Mutating a nanobody against UPF0122 protein E7322_07485

The binder covers a mostly helical surface of UPF0122 protein E7322_07485, from Clostridia. Leucines and aromatic residues form a nonpolar patch there, bordered by charged side chains and by the C-terminal end of the sequence, which may be just one domain of the protein. The binder is a 112-residue nanobody, numbered sequentially like the target rather than by an antibody scheme. All structures and binding effects here are computed, not measured.

Target sequence: MEKRVELTRLLDFYGGLLTEHRREIMRMHLEEDLSLQEIADNMDITRQGVHDALGKAQKQLEEYEQKLGLLKRYQFLQKALTECEIALQEKTDTARKKALDLIKEIKLSER

Starting nanobody: EVQLVESGGGLVQAGGSLRLSCVASGIISRLYLMAWYRQPPGNERDWVATIYRDVTLYADSVKGRFTVSRDNAKNTLYLQMNSLEPEDTATYYCWDQERNIWGQGTLVTVSS

Predicted complex (target, then binder):
């Protein structure tokens, strides 16, 4: 996964845990695709200040994911549900058993 | 539908303690990813603490003073607040992040 895409998803999960200042700078960078200078102008700070805030925000988001694993959980659920859906389309006893096994994995992971 | 109701707020002197409760009602399988936020008078809502499974995280301003915990049998989230400061004065909200449901809030006033 591209780092920018990963950070955007992490911001969706953990943006509320950032300061408003860091969250807004990260949002402008990732979601509005503003350059560092454009963000600096909007926030009335230096370009270096924006760079430093982005670095700190990225580190915080990555630390929160290391501790909580919400993105990892989301990716696992999406993959497992997709496989379950595909298996059920075959409408065989083998496919039904595979789908049931996937459901059991999901339930165990959510304990 | 899940509803969240906070309680336990009130007036307390600086240095005091309070325990807030957030009771979830409705059709609930579990309270997995929950948080406390607070909104000081005239300000934006700020993150206080998050609990997910066995992991707890705290805002720097409350680390060492506040403890979040959960009782899944009672569908209740707790916030134990110790060594309260006037800057902790706010309306405290619980948030079920997975369902994106907020409680109505409970007011905590810390006098100096």
């Amino acid at each position: 996964m591209e780092k920018r895409v990963e950070l955007t998803r992490l911001l969706d999960f953990y943006g509320g845990l950032l300061t408003e200042h860091r969250r807004e700078i990260m949002r402008m960078h990732l979601e509005e695709d503003l350059s560092l200078q454009e963000i600096a102008d909007n926030m009335d700070i230096t370009r270096q200040g924006v760079h430093d805030a982005l670095g700190k925000a990225q580190k915080q988001l990555e630390e929160y994911e290391q501790k909580l694993g919400l993105l990892k959980r989301y990716q696992f659920l999406q993959k497992a549900l997709t496989e379950c859906e595909i298996a059920l389309q075959e409408k065989t006893d083998t496919a039904r058993k595979k789908a049931l096994d996937l459901i059991k994995e999901i339930k165990l992971s959510e304990r | 539908e899940v509803q969240l109701v906070e309680s336990g707020g009130g007036l307390v002197q600086a240095g005091g303690s309070l325990r807030l409760s957030c009771v979830a009602s409705g059709i609930i399988s579990r309270l997995y990813l929950m948080a406390w936020y607070r909104q000081p008078p005239g300000n934006e809502r700020d993150w206080v603490a998050t609990i997910y499974r066995d992991v707890t995280l705290y805002a720097d301003s409350v680390k060492g003073r506040f403890t979040v915990s959960r009782d899944n049998a009672k569908n209740t989230l707790y916030l134990q607040m110790n060594s309260l400061e006037p800057e902790d004065t706010a309306t405290y909200y619980c948030w079920d992040q997975e369902r994106n449901i907020w409680g109505q809030g409970t007011l905590v006033t810390v006098s100096s």

In the starting model, the nanobody's CDR2 loop lays Y52, V55 and L57 across target residues Y64, K67, L68 and L70. Binder R30, Y32 and R53 meet the target's C-terminal end, while Q97 and E98 in CDR3 reach target F13 and R73. Each variant is one mutation of the current lead, initially this design, and is compared with it.

The first variant is E to R at position 98, in CDR3, and the predicted verdict is destabilizing for binding. Binder E98 forms a salt bridge with target R73, while lying near the like-charged target E110. The arginine finds no lasting contact, and binder R30 shifts from target E110 to the backbone of R111. A positive charge may be unwelcome so near R73. The mutation is dropped.

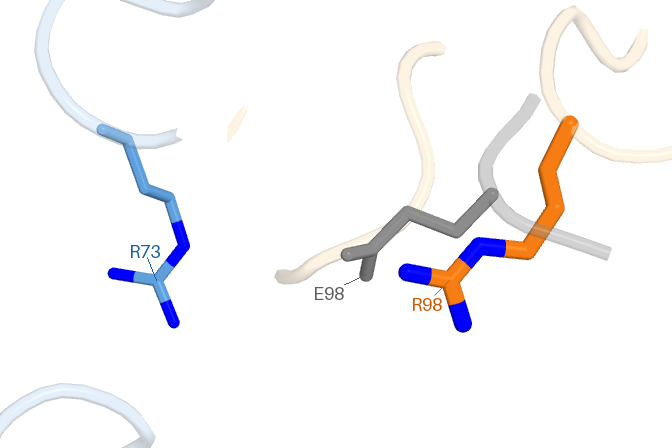
E to R at position 98 near target R73, with the old side chain in gray, the new one in orange and the target in blue. Only one of the repeated predictions is pictured each time, with dashes for its possible hydrogen bonds; only those that persist from model to model count as bonds in the text.

Variant Y to G at position 52, in CDR2, is predicted to be strongly affinity-lowering. The tyrosine rests against target L68 and L70 and hydrogen-bonds to R73. With glycine, the nanobody has no reliably modelled placement on the target. Removing the side chain probably leaves the two leucines uncovered and loosens the loop. Y52 stays.

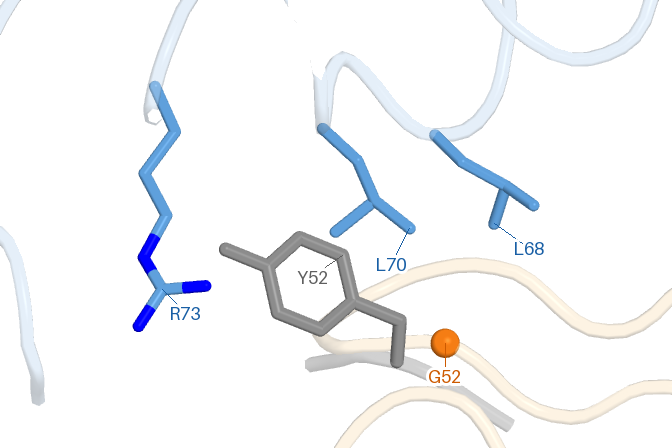
Y to G at position 52, with target L68, L70 and R73.

The predicted affinity class for L to N at position 31, in CDR1, is improved. The leucine has no persistent partner, whereas the asparagine hydrogen-bonds to the backbone of target E110. Binder R30 again trades E110 for the R111 backbone and moves away from target R73. That shift also accompanies the arginine at position 98, so the likelier source of the gain is the small amide, which suits exposed backbone. This variant becomes the current lead.

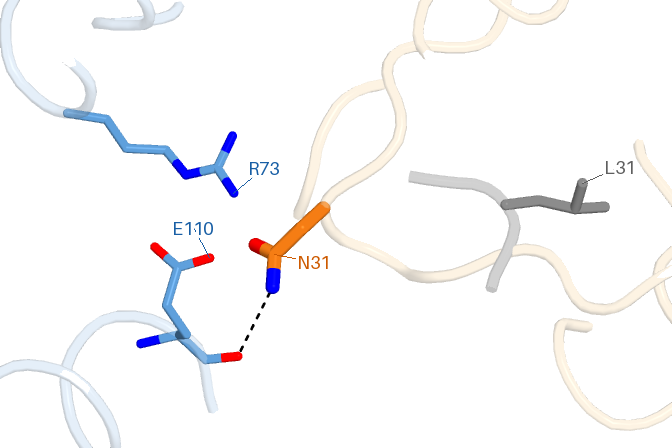
L to N at position 31, with target R73 and E110 and the old binder laid onto the new pose.

Once R to E at position 30 is made in CDR1, the modelled interaction with the target is undermined. Binder R30 hydrogen-bonds to the backbone of target R111, and the glutamate forms a salt bridge with R111 instead. Elsewhere, binder R53 loses its salt bridge with target E110, and binder Q97 its hydrogen bond to the target F13 backbone. The new charge pair apparently does not repay these losses, and R30 is kept.

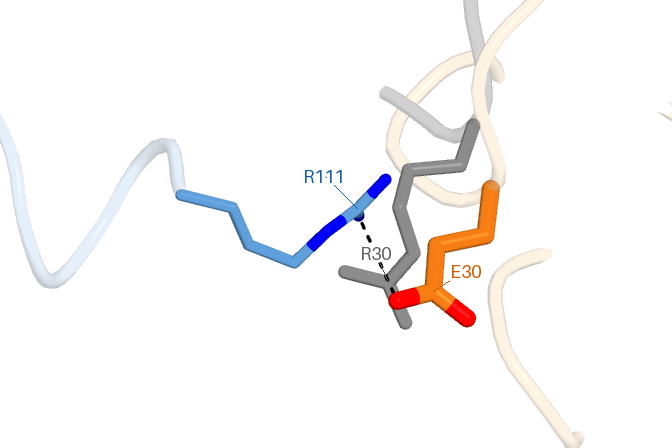
R to E at position 30, with target R111.

For L to Y at position 57, in CDR2, the computed verdict is strongly destabilizing for binding. The leucine nestles against target Y64, K67 and L68, and with tyrosine no trustworthy pose emerges. A plausible reading is that this spot fits a compact nonpolar side chain and cannot take a longer, rigid ring. The lead keeps L57.

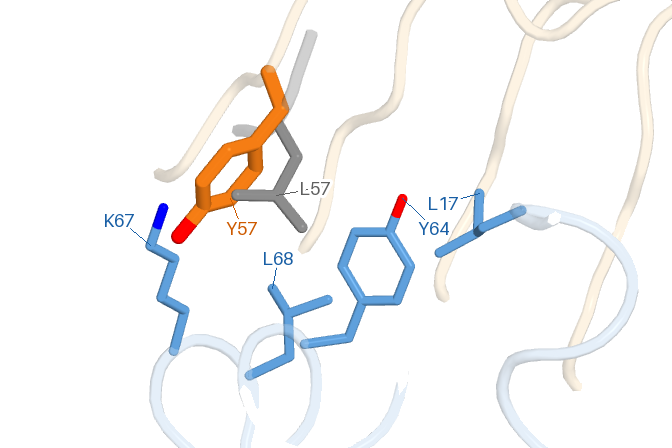
L to Y at position 57, with target L17, Y64, K67 and L68.

Variant E to P at position 98 is expected to be affinity-lowering. In the model of the current lead, E98 has no stable contact with the target, and neither does the proline, so contacts do not explain the result. Proline restricts the backbone and may distort CDR3, which includes the neighboring Q97. It is not adopted.

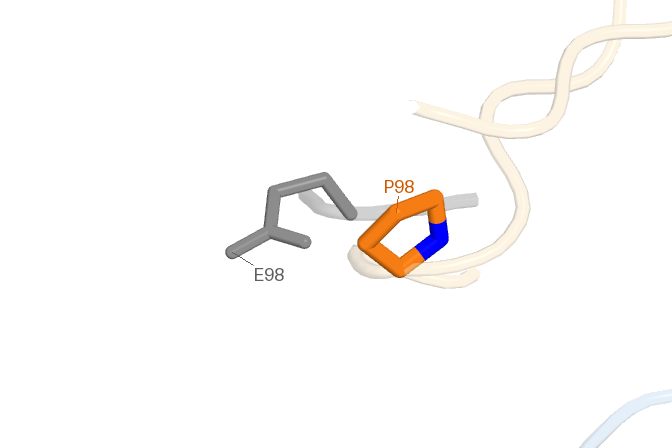
E to P at position 98, with no target residue close enough to be drawn.

For Y to D at position 52, the predicted affinity class is severely compromised. The tyrosine covers target L68 and L70, while the aspartate variant cannot be placed with confidence. Although target R73 is nearby, a short carboxylate probably brings its charge against the leucines and offers them little nonpolar surface. The lead is unchanged.

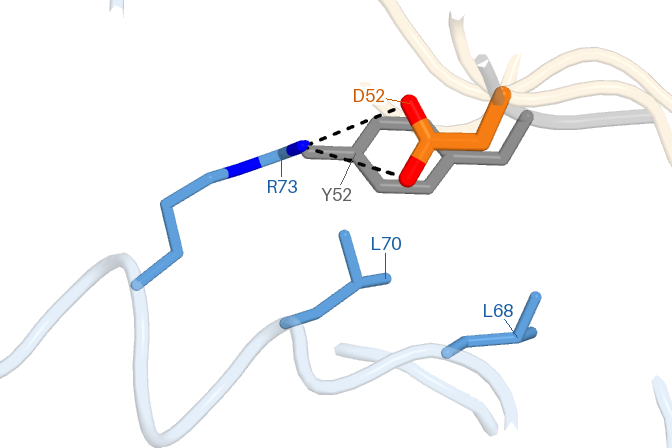
Y to D at position 52, with target L68, L70 and R73.

With Y to R at position 52, the interaction is predicted to be strengthened. Like the tyrosine, the arginine lies against target L68 and L70, and it adds a hydrogen bond to the L68 backbone, despite being near the like-charged target R73. Its long, flexible stem seems to supply the packing while its tip reaches a carbonyl. Other binder residues adjust: L33 meets target Y14, N31 bonds to the target S109 backbone, R30 leans on target R111 rather than bonding to it, and R53 loses its salt bridge with target E110. The current lead now carries N31 and R52.

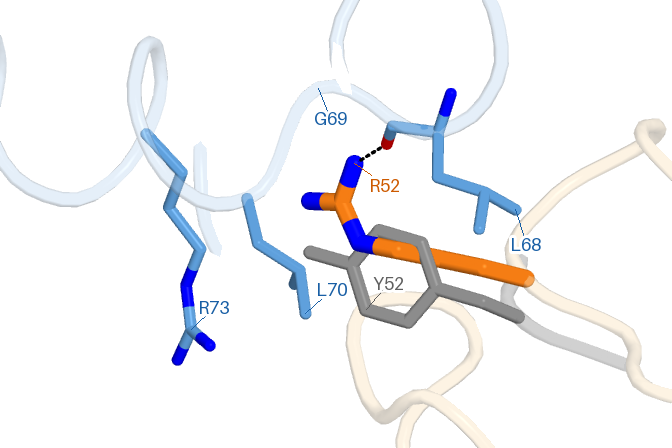
Y to R at position 52, with target L68, G69, L70 and R73.

The change from V to E at position 55, in CDR2, is computed to be neutral for binding. The valine touches target K67 and L68. The glutamate gives up L68 but stays against K67 and forms a salt bridge with it. A few contacts appear elsewhere, including a hydrogen bond from binder Q97 to the target F13 backbone. A salt bridge competing with water may be worth little more than the packing it replaces. V55 remains.

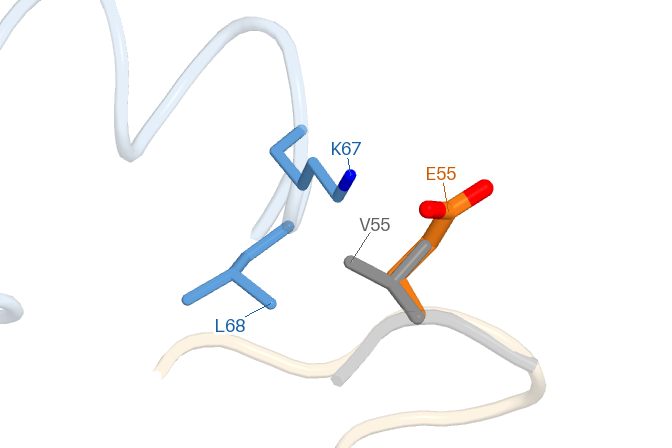
V to E at position 55, with target K67 and L68.

Variant N to F at position 31 is predicted to lower affinity sharply. In the current lead, the asparagine bonds to the backbone of target S109 and sits against E110. The phenylalanine holds on to nothing. Binder R30 regains its salt bridge with E110, but binder L33 loses target Y14 and binder R52 loses target L70. Together with the earlier leucine, this suggests that a hydrophobic side chain is poorly suited to this polar edge. N31 is retained.

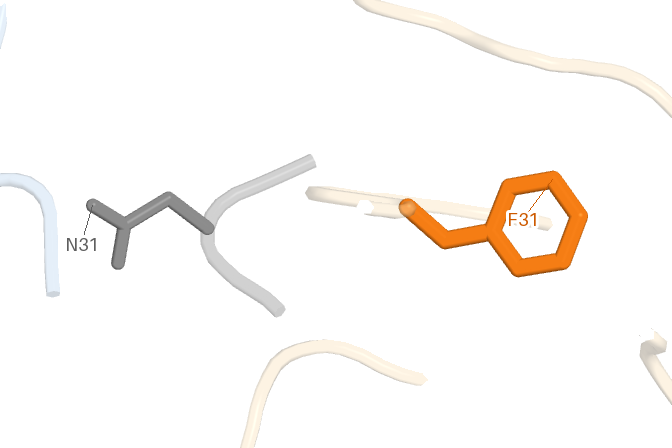
N to F at position 31, with the old binder laid onto the new pose and no target residue close enough to be drawn.

The expected affinity class for Y to F at position 32, in CDR1, is unaltered. The tyrosine makes no consistent contact in this lead, and the phenylalanine only grazes target R73. The mutation removes just a hydroxyl, which appears to be doing little for the interface. The lead keeps Y32.

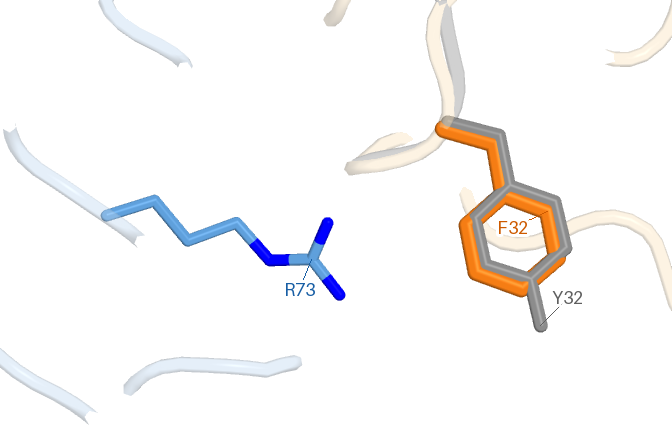
Y to F at position 32, with target R73.

Once E to L at position 98 is made, the computed interaction is strengthened. In this lead, E98 does form a salt bridge with target R73, and the leucine has no regular contact to replace it. Around it, binder Y32 settles against R73, L33 reaches target L68, and R30 recovers its bond to the target R111 backbone. Binder N31 loses its bond to target S109, and binder T50 leaves L68. The gain is not explained by any contact of the leucine itself. An uncharged residue without proline's constraint may let the neighboring loops seat better. L98 joins N31 and R52 in the current lead.

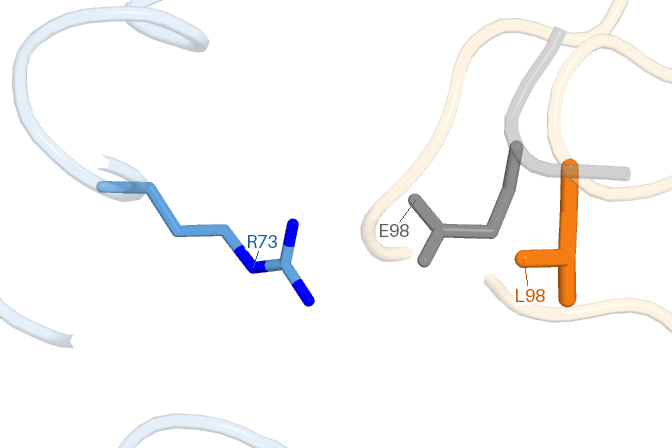
E to L at position 98, with target R73.

Y to F at position 32 is now made in this new background, and the predicted verdict is neutral for binding. Here the tyrosine rests against target R73, and the phenylalanine does the same. The contact therefore seems to depend on the aromatic ring, a good partner for an arginine, rather than on the hydroxyl. Y32 stays.

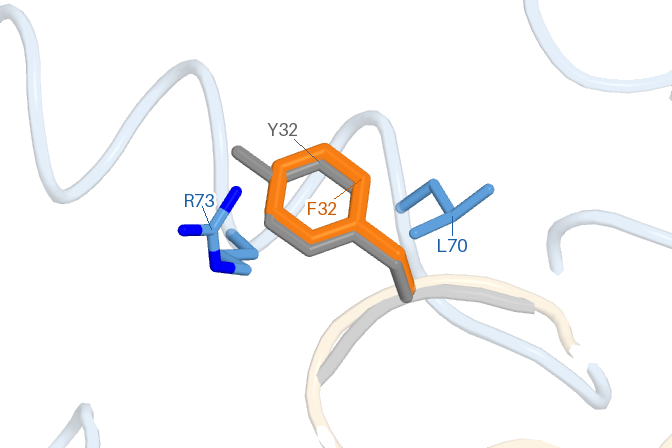
Y to F at position 32, with target L70 and R73.

Variant V to Q at position 55 is modelled as affinity-preserving. The valine contacts target K67 and L68, and the glutamine keeps only K67. Since glutamate also leaves the outcome about level, this position appears to tolerate polar side chains, charged or not, that can lie along the lysine. The mutation is not carried forward.

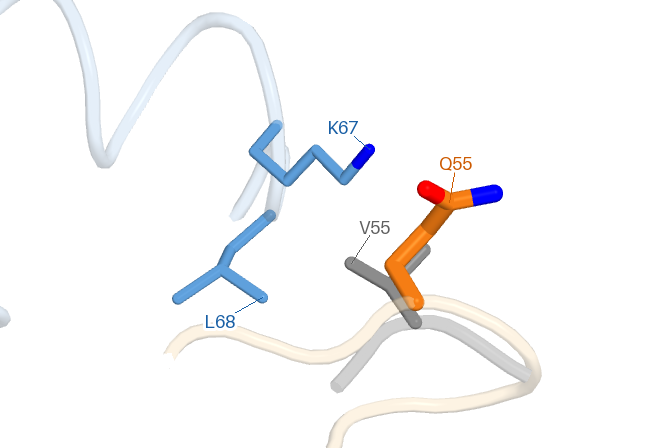
V to Q at position 55, with target K67 and L68.

The predicted affinity class for Q to I at position 97, in CDR3, is heavily compromised. The glutamine hydrogen-bonds to the backbone of target F13, whereas the isoleucine only brushes target F13 and L17. Binder L98 gains packing against target F13 and L70, but binder Y32, R52 and L57 lose their packing on target R73, L68 and K67, respectively. Even among nonpolar neighbors, a backbone group needs a polar partner, and the glutamine may help hold the whole nanobody in register. Q97 is kept.

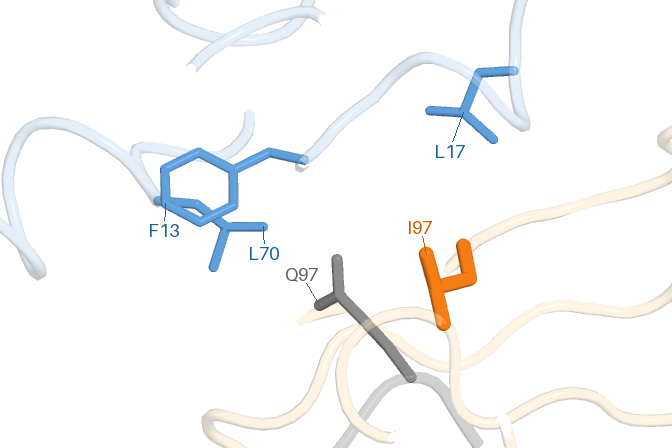
Q to I at position 97, with target F13, L17 and L70.

With R to W at position 52, the predicted interaction is greatly undermined. The arginine covers target L68 and L70 and bonds to the L68 backbone. Tryptophan packs against both leucines and target R73, and removes the like-charge pairing, but it lacks that hydrogen bond. Binder R53 regains a salt bridge with target E110, while binder L33 loses target Y14 and L68, and Y32 loses R73. The broad double ring probably crowds its neighbors off the surface. R52 remains.

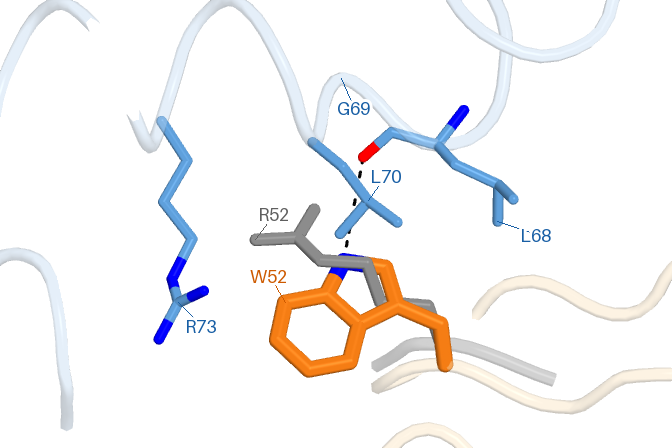
R to W at position 52, with target L68, G69, L70 and R73.

For R to S at position 53, in CDR2, the computed verdict is destabilizing for binding. The arginine hydrogen-bonds to the backbone of target S109 and R111. Serine maintains no contact, and binder R30 also loses its bond to the R111 backbone. Serine is presumably too short to reach the target's C-terminal end, so R53 is retained.

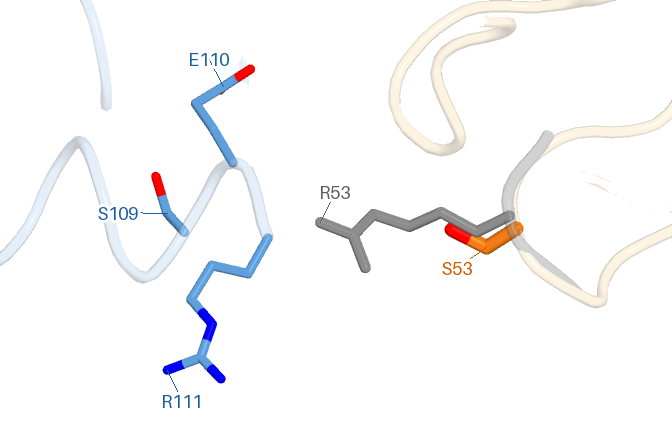
R to S at position 53, with target S109, E110 and R111.

The best design overall carries L to N at position 31, Y to R at position 52 and E to L at position 98. It is predicted to bind far better than the starting nanobody, and its interface is modelled with confidence.

Final nanobody: EVQLVESGGGLVQAGGSLRLSCVASGIISRNYLMAWYRQPPGNERDWVATIRRDVTLYADSVKGRFTVSRDNAKNTLYLQMNSLEPEDTATYYCWDQLRNIWGQGTLVTVSS

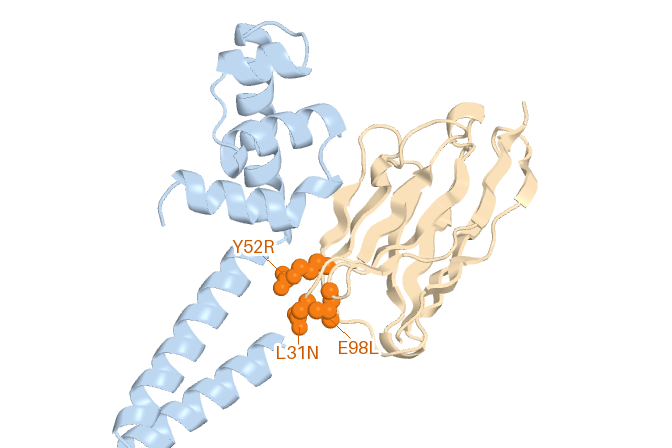
The whole final complex, with the target in pale blue, the binder in pale orange and the side chains that differ from the start as orange spheres.

The predictions favor a binder that fits closely over the target's nonpolar patch and hydrogen-bonds to the backbone around it. Binder L33 and L57 cover target Y14, Y64, K67, L68 and L70 between them, with leucine much preferred to tyrosine at 57. Position 52 does best with arginine, which both covers the leucines and bonds to the L68 backbone. The predictions also favor polar side chains that reach other backbone groups: N31 for target E110, R30 and R53 for the target's C-terminal end, and Q97 for target F13. Framework residues Y37 and W47 meet target G16 and L17, though neither is tested by mutation.

There is more freedom at position 32, where tyrosine or phenylalanine can lie against target R73, and at 55, where valine, glutamate and glutamine fare alike. At 98, leucine is preferred to glutamate, arginine or proline, despite having no firm contact. The models argue against glycine, aspartate or tryptophan at 52, hydrophobic replacements at 31 and 97, charge reversal at 30 and a short side chain at 53. They also give little reason to chase salt bridges on this surface, since those added at 30 and 55 bring no predicted gain and the one at 98 proves dispensable.